User: How can a nanobody cover a greasy patch on a helical surface while accommodating the charged lysines around it? The target is a pectinesterase inhibitor domain-containing protein from Paniceae.

Target: MAPWEGQGRGSAPPIAGAAAPPCVMQKLAIIAVDLLTANATSTSTQIGNQLKKEDNIGGPMRWCLQACQALYGSMLQMQPRCSDLVKDFRYGEAKSCLGQAAREAEQCEAEFVRRRVASPLTVEDGCAFKLAKLASALLQHAGD

Starting nanobody: EVQLVESGGGLVQAGGSLRLSCVASGITSDGLNMAWYRQPPGNERDWVATIVEGVIEYADSVKGRFTVSRDNAKNTLYLQMNSLEPEDTATYYCWDLLRKIWGQGTLVTVSS

Backbone model:
């Protein structure tokens, strides 16, 4: 489990009759998706820079960074479609797309845990996971 | 364990102001992504405002009168309510979008 998971467990029942207008929640979800894309872009650049540094050393850090490079690459390839799905009110598909992004952030962090290497990306992975989950939560409120 | 505690409610005359607080405990200070809801007596909870990554949206009925702000150092979300009307009478709740938890609520009564 990633270090930022497992927080908060509500005991209150689901919101009955409490709804924001769908266009407001869609707007906020689009913003969260755009922030996810910006975070993933920055993180991918950081990974690339760190891999150039690691090319002459090798070892478990390089393997973890290479795995994360692939995961963030996959995440970034899907971001335009995730954004389009939100804009087109296809919230079920959008939530599936965002769920994949959240899992990819978790998988990147898990590579470091598996190899017992201190992750240099914990903040970035946490941010990506948070933003994907926020976007998904906002779509749930939009009434999909 | 995460808890949300609202405070600042009370009795106020129409045209008056109140500031509500929502203190989040057990949360790291990595930003507040939260909403304010209110439940008028005998009615369902209504959305009031949402803050996501610093972007704030308001219900039309409160826009221009209510202001959301946050203090990340104190893990506190505020709702400044100005120009209060009797229709604003409700129990006000904060809700954490990520953790999906509600506070206990704080009662606001606006008398004519």

Reply: It has to bury nonpolar surface while leaving charged groups access to water or a partner. Every structure and binding effect discussed here comes from computed models of the complex, with nothing measured. Numbering runs sequentially along each chain, without an antibody scheme.

User: What does the swap E57A do in the binder's CDR2?

Reply: It is predicted to be strongly deleterious. E57 lies against target V24, K27 and L28 and forms a salt bridge with K27. Alanine gives up both reach and charge, and the variant has no reliable docking position.

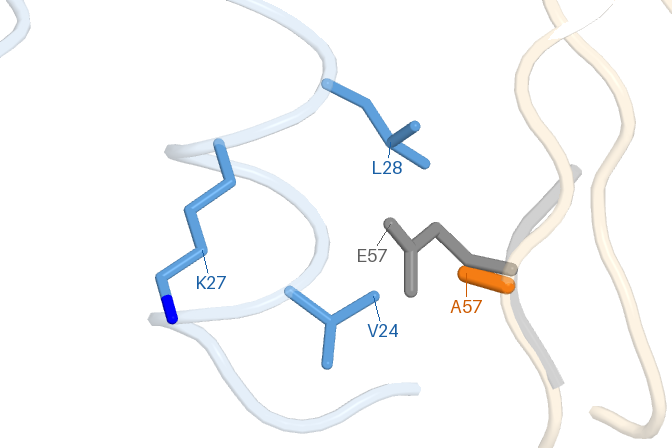
E57A beside target V24, K27 and L28, with the old side chain gray, the new one orange and target residues blue. Throughout, dashed lines are the polar contacts of just the one model drawn; the text follows the consensus of the predictions, so the two can differ.

User: And V52A, in the same loop?

Reply: Predicted binding is far weaker. V52 meets target L28, L134 and L138. Alanine probably leaves a gap among these leucines, and no convincing complex emerges.

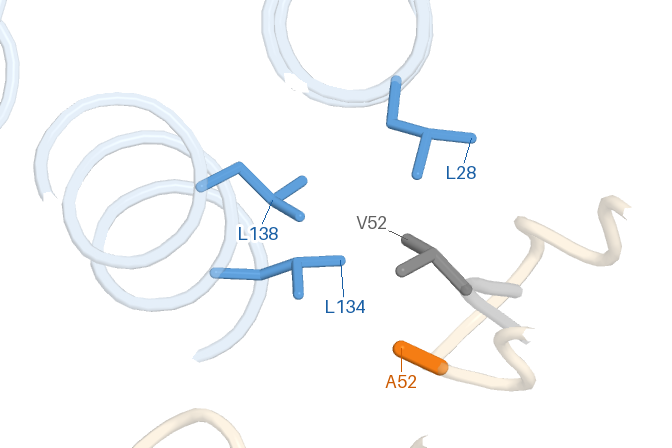
V52A with target L28, L134 and L138.

User: What about G26Q in CDR1?

Reply: It is predicted to be neutral. The pose shifts, but neither residue keeps a contact with the target. The starting design remains the current lead.

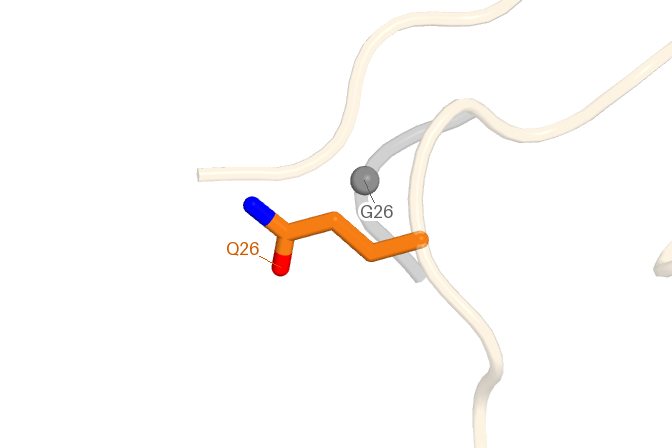
G26Q, with no target residue close enough to draw.

User: How does D30L fare, also in CDR1?

Reply: It is expected to reduce affinity sharply. D30 has a backbone hydrogen bond to target K130, whereas the leucine variant cannot be placed reliably. An acidic group may suit that lysine's surroundings better than a hydrocarbon.

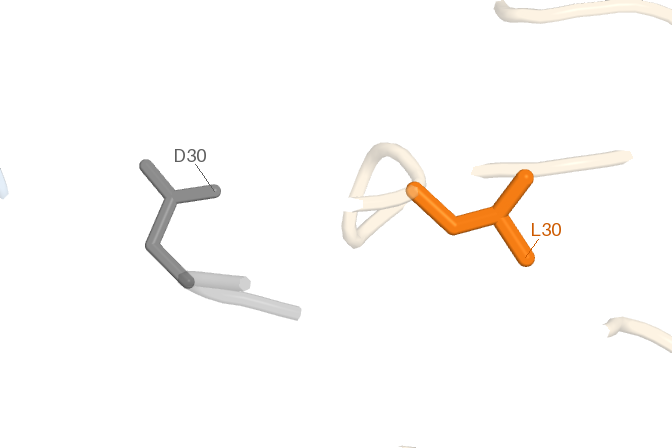
D30L laid onto the earlier pose, with no target residue near enough to draw.

User: What happens with L98Y in CDR3?

Reply: The variant is predicted to bind much worse. L98 rests on target K130, K133 and L134, a reminder that lysine stems offer nonpolar surface too. Tyrosine leaves the docking uncertain, perhaps because its larger, rigid ring fits poorly.

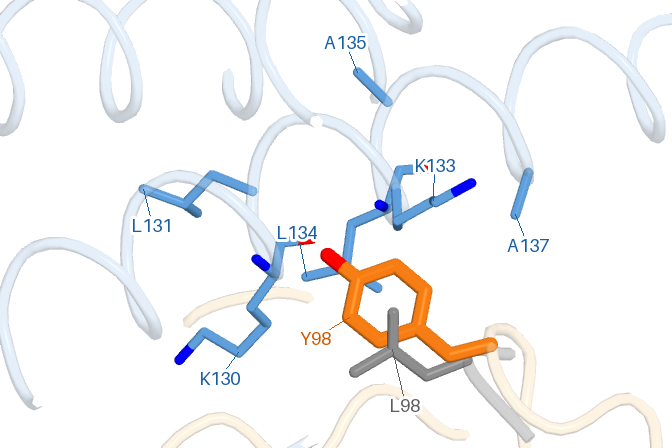
L98Y on the earlier pose, near target K130, K133 and L134.

User: And W95V, at the base of CDR3?

Reply: Predicted binding drops steeply. W95 lies against target H141, and valine probably cannot replace the reach of that broad ring. No dependable pose results.

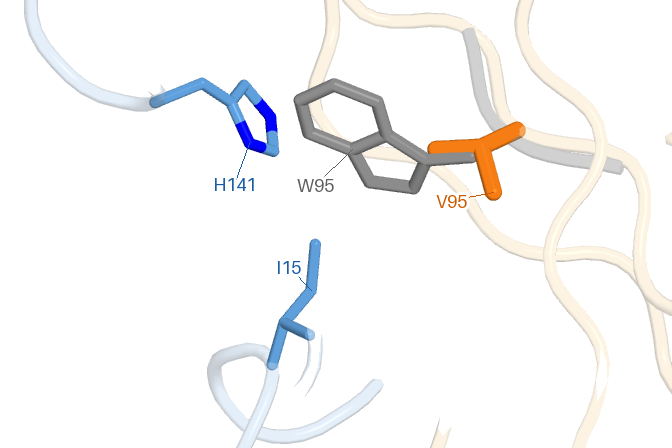
W95V on the earlier pose, with target I15 and H141.

User: What does N33Y do in CDR1?

Reply: It is predicted to be highly deleterious. N33 touches target L134, while the tyrosine variant has no settled placement. There may be too little room for a ring.

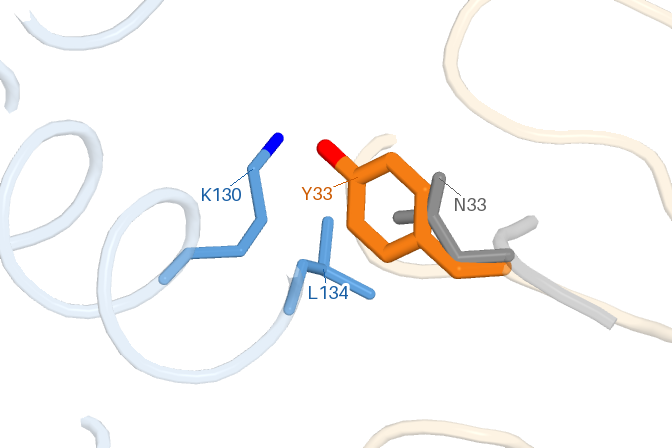
N33Y on the earlier pose, with target K130 and L134.

User: And N33I?

Reply: This too is predicted to bind far worse, without a credible pose. Although target L134 is nonpolar, both replacements lose out, suggesting that asparagine's compact shape or polar amide matters.

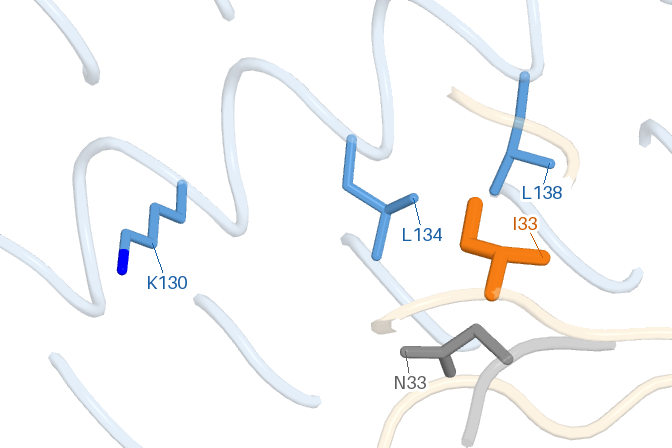
N33I with target K130, L134 and L138.

User: How about E57I in CDR2?

Reply: It is expected to reduce affinity greatly, and the docking becomes uncertain. Isoleucine offers more hydrocarbon than alanine for target V24 and L28, but cannot pair with K27. That points toward a need for glutamate's charge.

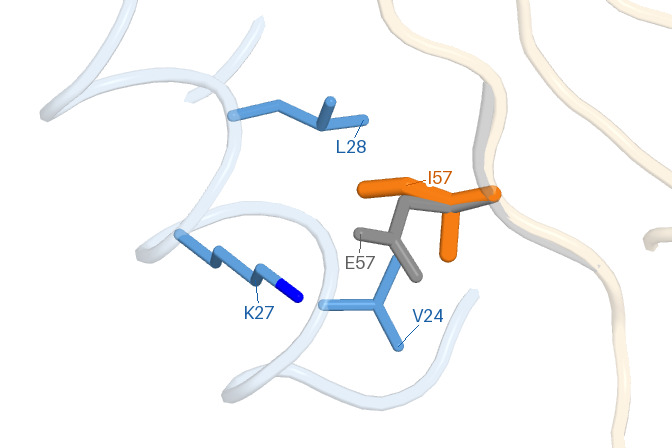
E57I on the earlier pose, with target V24, K27 and L28.

User: What does R99N do in CDR3?

Reply: It is predicted to be beneficial, and this variant becomes the current lead. R99 has no lasting target contact, and N99 only grazes target W4 in a shifted pose. The contacts do not explain the gain.

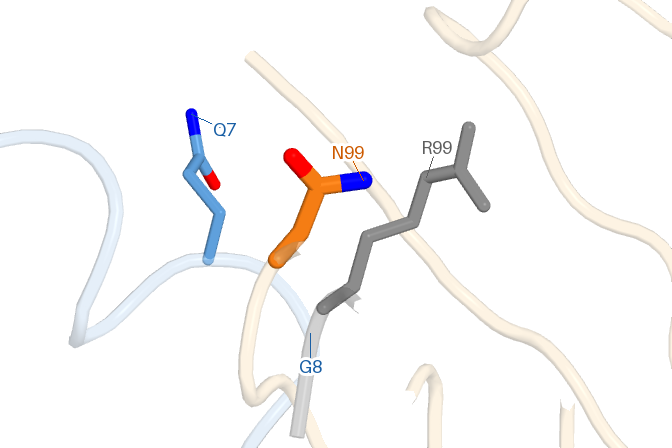
R99N with target Q7 and G8.

User: With that carried forward, what about E57V?

Reply: Predicted binding is much weaker than the current lead's, with no trustworthy pose. Like isoleucine, valine cannot supply the salt bridge to target K27.

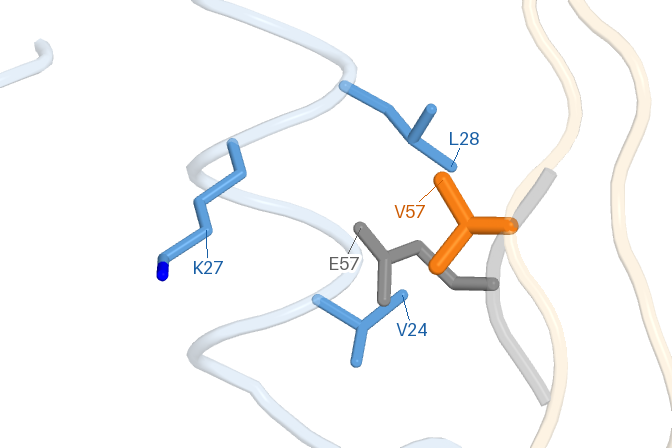
E57V with target V24, K27 and L28.

User: And L97F in CDR3?

Reply: This swap is expected to enhance affinity, and it joins R99N in the current lead. L97 touches target L138, while F97 also reaches M25 and H141, so the ring plausibly fills the space between them better. The pose shifts too: binder W47 gains a backbone-to-backbone hydrogen bond with target A18, and binder E57 loses contact with target L28. The gain may therefore extend beyond the ring's own packing.

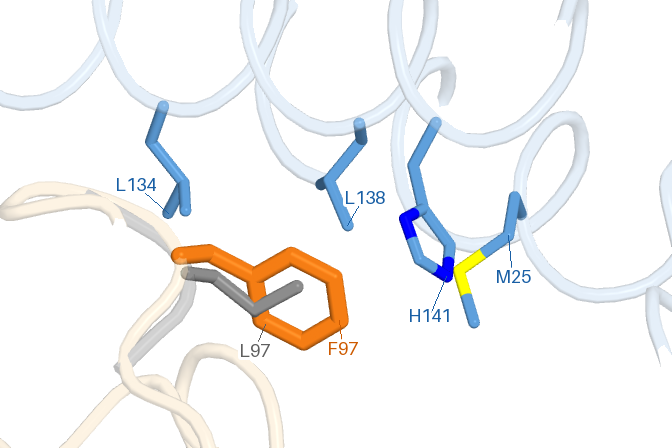
L97F with target M25, L134, L138 and H141, the old binder laid onto the new pose.

User: What follows from F97Y?

Reply: The variant is predicted to bind far worse. Only a hydroxyl is added, yet the fit against target M25, L138 and H141 gives way to uncertain docking. That group may crowd the site or be buried without a hydrogen-bond partner.

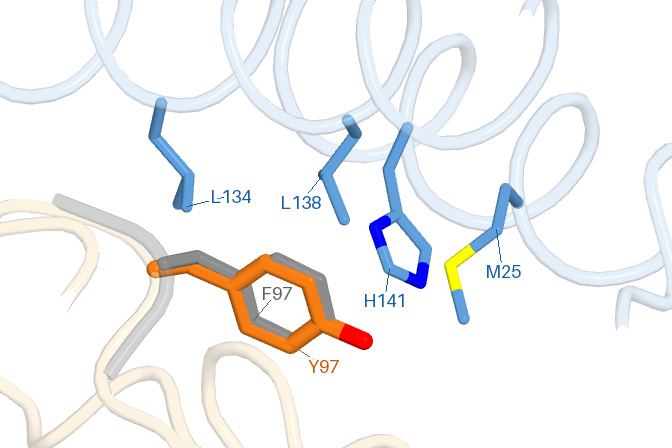
F97Y on the earlier pose, with target M25, L134, L138 and H141.

User: How does E57A fare in the current lead?

Reply: It is again predicted to be strongly deleterious. Here E57 touches target V24 and pairs with K27, and alanine yields no reliable complex. The CDR3 gains apparently cannot cover that loss.

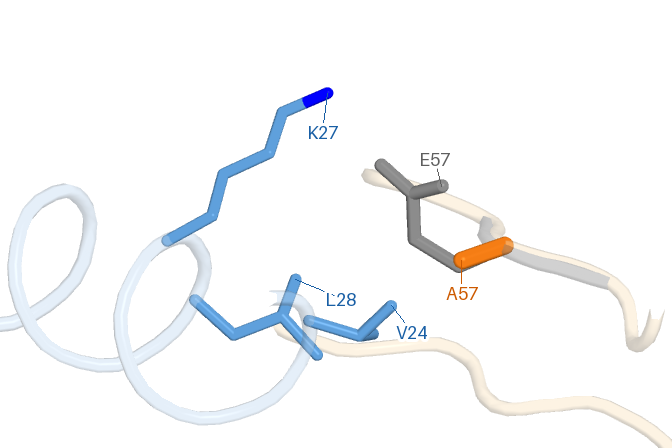
E57A on the earlier pose, with target V24, K27 and L28.

User: What about T50I in CDR2?

Reply: Predicted binding is stronger, so T50I enters the current lead. Both residues contact target L28, but isoleucine keeps threonine's branching while replacing its hydroxyl with an ethyl group, probably a better match for leucine. The pose adjusts, and binder E57 regains contact with target L28.

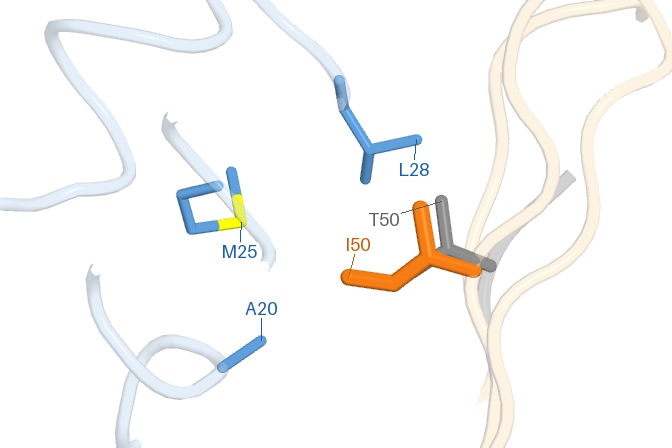
T50I with target A20, M25 and L28, the old binder laid onto the new pose.

User: And L98D in CDR3?

Reply: It is expected to reduce affinity severely. Leucine's packing against target K130, K133 and L134 gives way to an unresolved pose, despite the added charge opposite the lysines. Together with L98Y, this suggests that a medium-sized aliphatic side chain fits best.

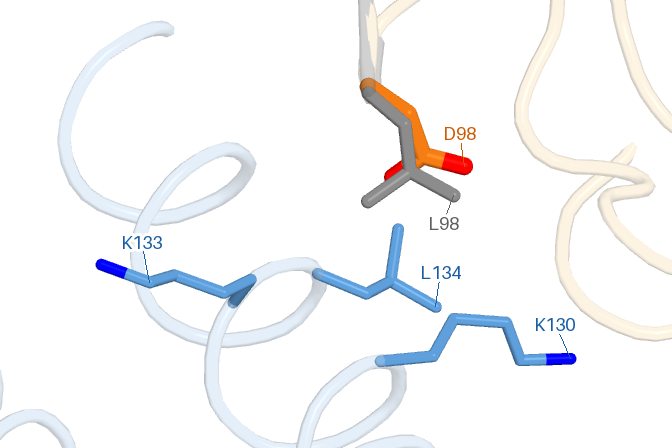
L98D on the earlier pose, with target K130, K133 and L134.

User: What does D30I do in CDR1?

Reply: The variant is predicted to bind worse. In the current lead, D30 forms a salt bridge with target K130, whereas I30 holds no steady contact. As with D30L, losing a polar partner for that lysine is the likely cost.

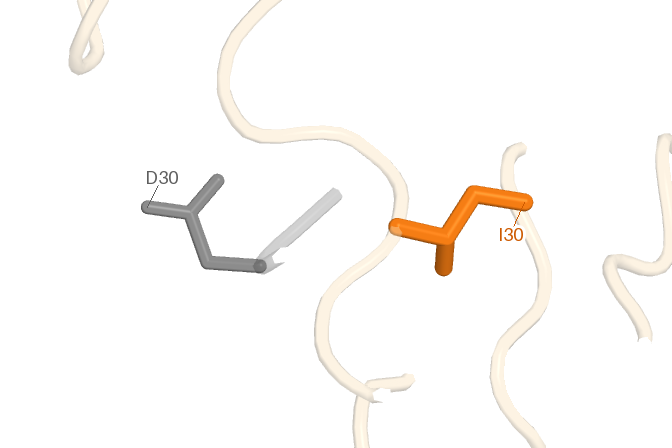
D30I with the old binder laid onto the new pose and no target residue within drawing range.

User: And I101S in CDR3?

Reply: Predicted binding is essentially unchanged. Neither residue consistently engages the target, and the current lead keeps I101.

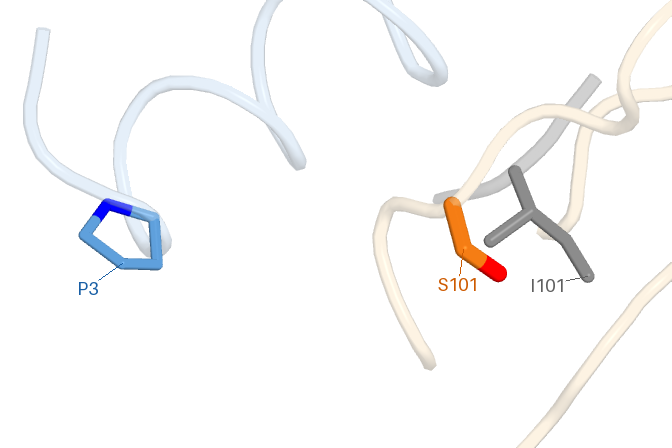
I101S with target P3.

User: Which design comes out best overall?

Reply: The one carrying T50I, L97F and R99N. It is predicted to bind far better than the start, and its interface is modelled with confidence.

Final nanobody: EVQLVESGGGLVQAGGSLRLSCVASGITSDGLNMAWYRQPPGNERDWVAIIVEGVIEYADSVKGRFTVSRDNAKNTLYLQMNSLEPEDTATYYCWDFLNKIWGQGTLVTVSS

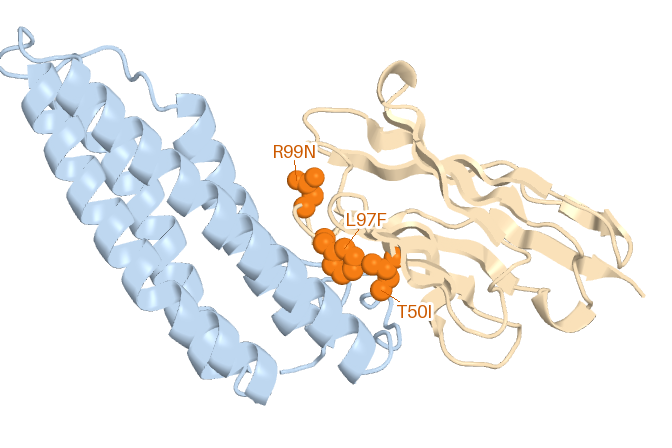
The final complex, with the target pale blue, the binder pale orange and the side chains changed by T50I, L97F and R99N as orange spheres.

User: What does this target want from a binder?

Reply: The predictions favor a closely fitted nonpolar center: binder I50 and V52 against target L28, F97 against target M25, L138 and H141, W95 against target H141, and L98 along target K130, K133 and L134. Around it, they favor acids, with binder E57 pairing with target K27 and binder D30 with target K130. They also prefer binder N33 beside target L134, and asparagine over arginine at binder position 99, for unclear reasons.

Binder Y37, W47, E53 and V55 make modelled contacts too, including a salt bridge from E53 to target K130, but no swap tests them.

The predictions argue against shrinking binder V52 or W95, replacing D30, N33 or E57 with hydrophobic side chains, putting tyrosine at 97 or 98, or making 98 acidic. They favor charge where it meets a lysine's tip, and well-fitted hydrocarbon where the binder rests on nonpolar surface.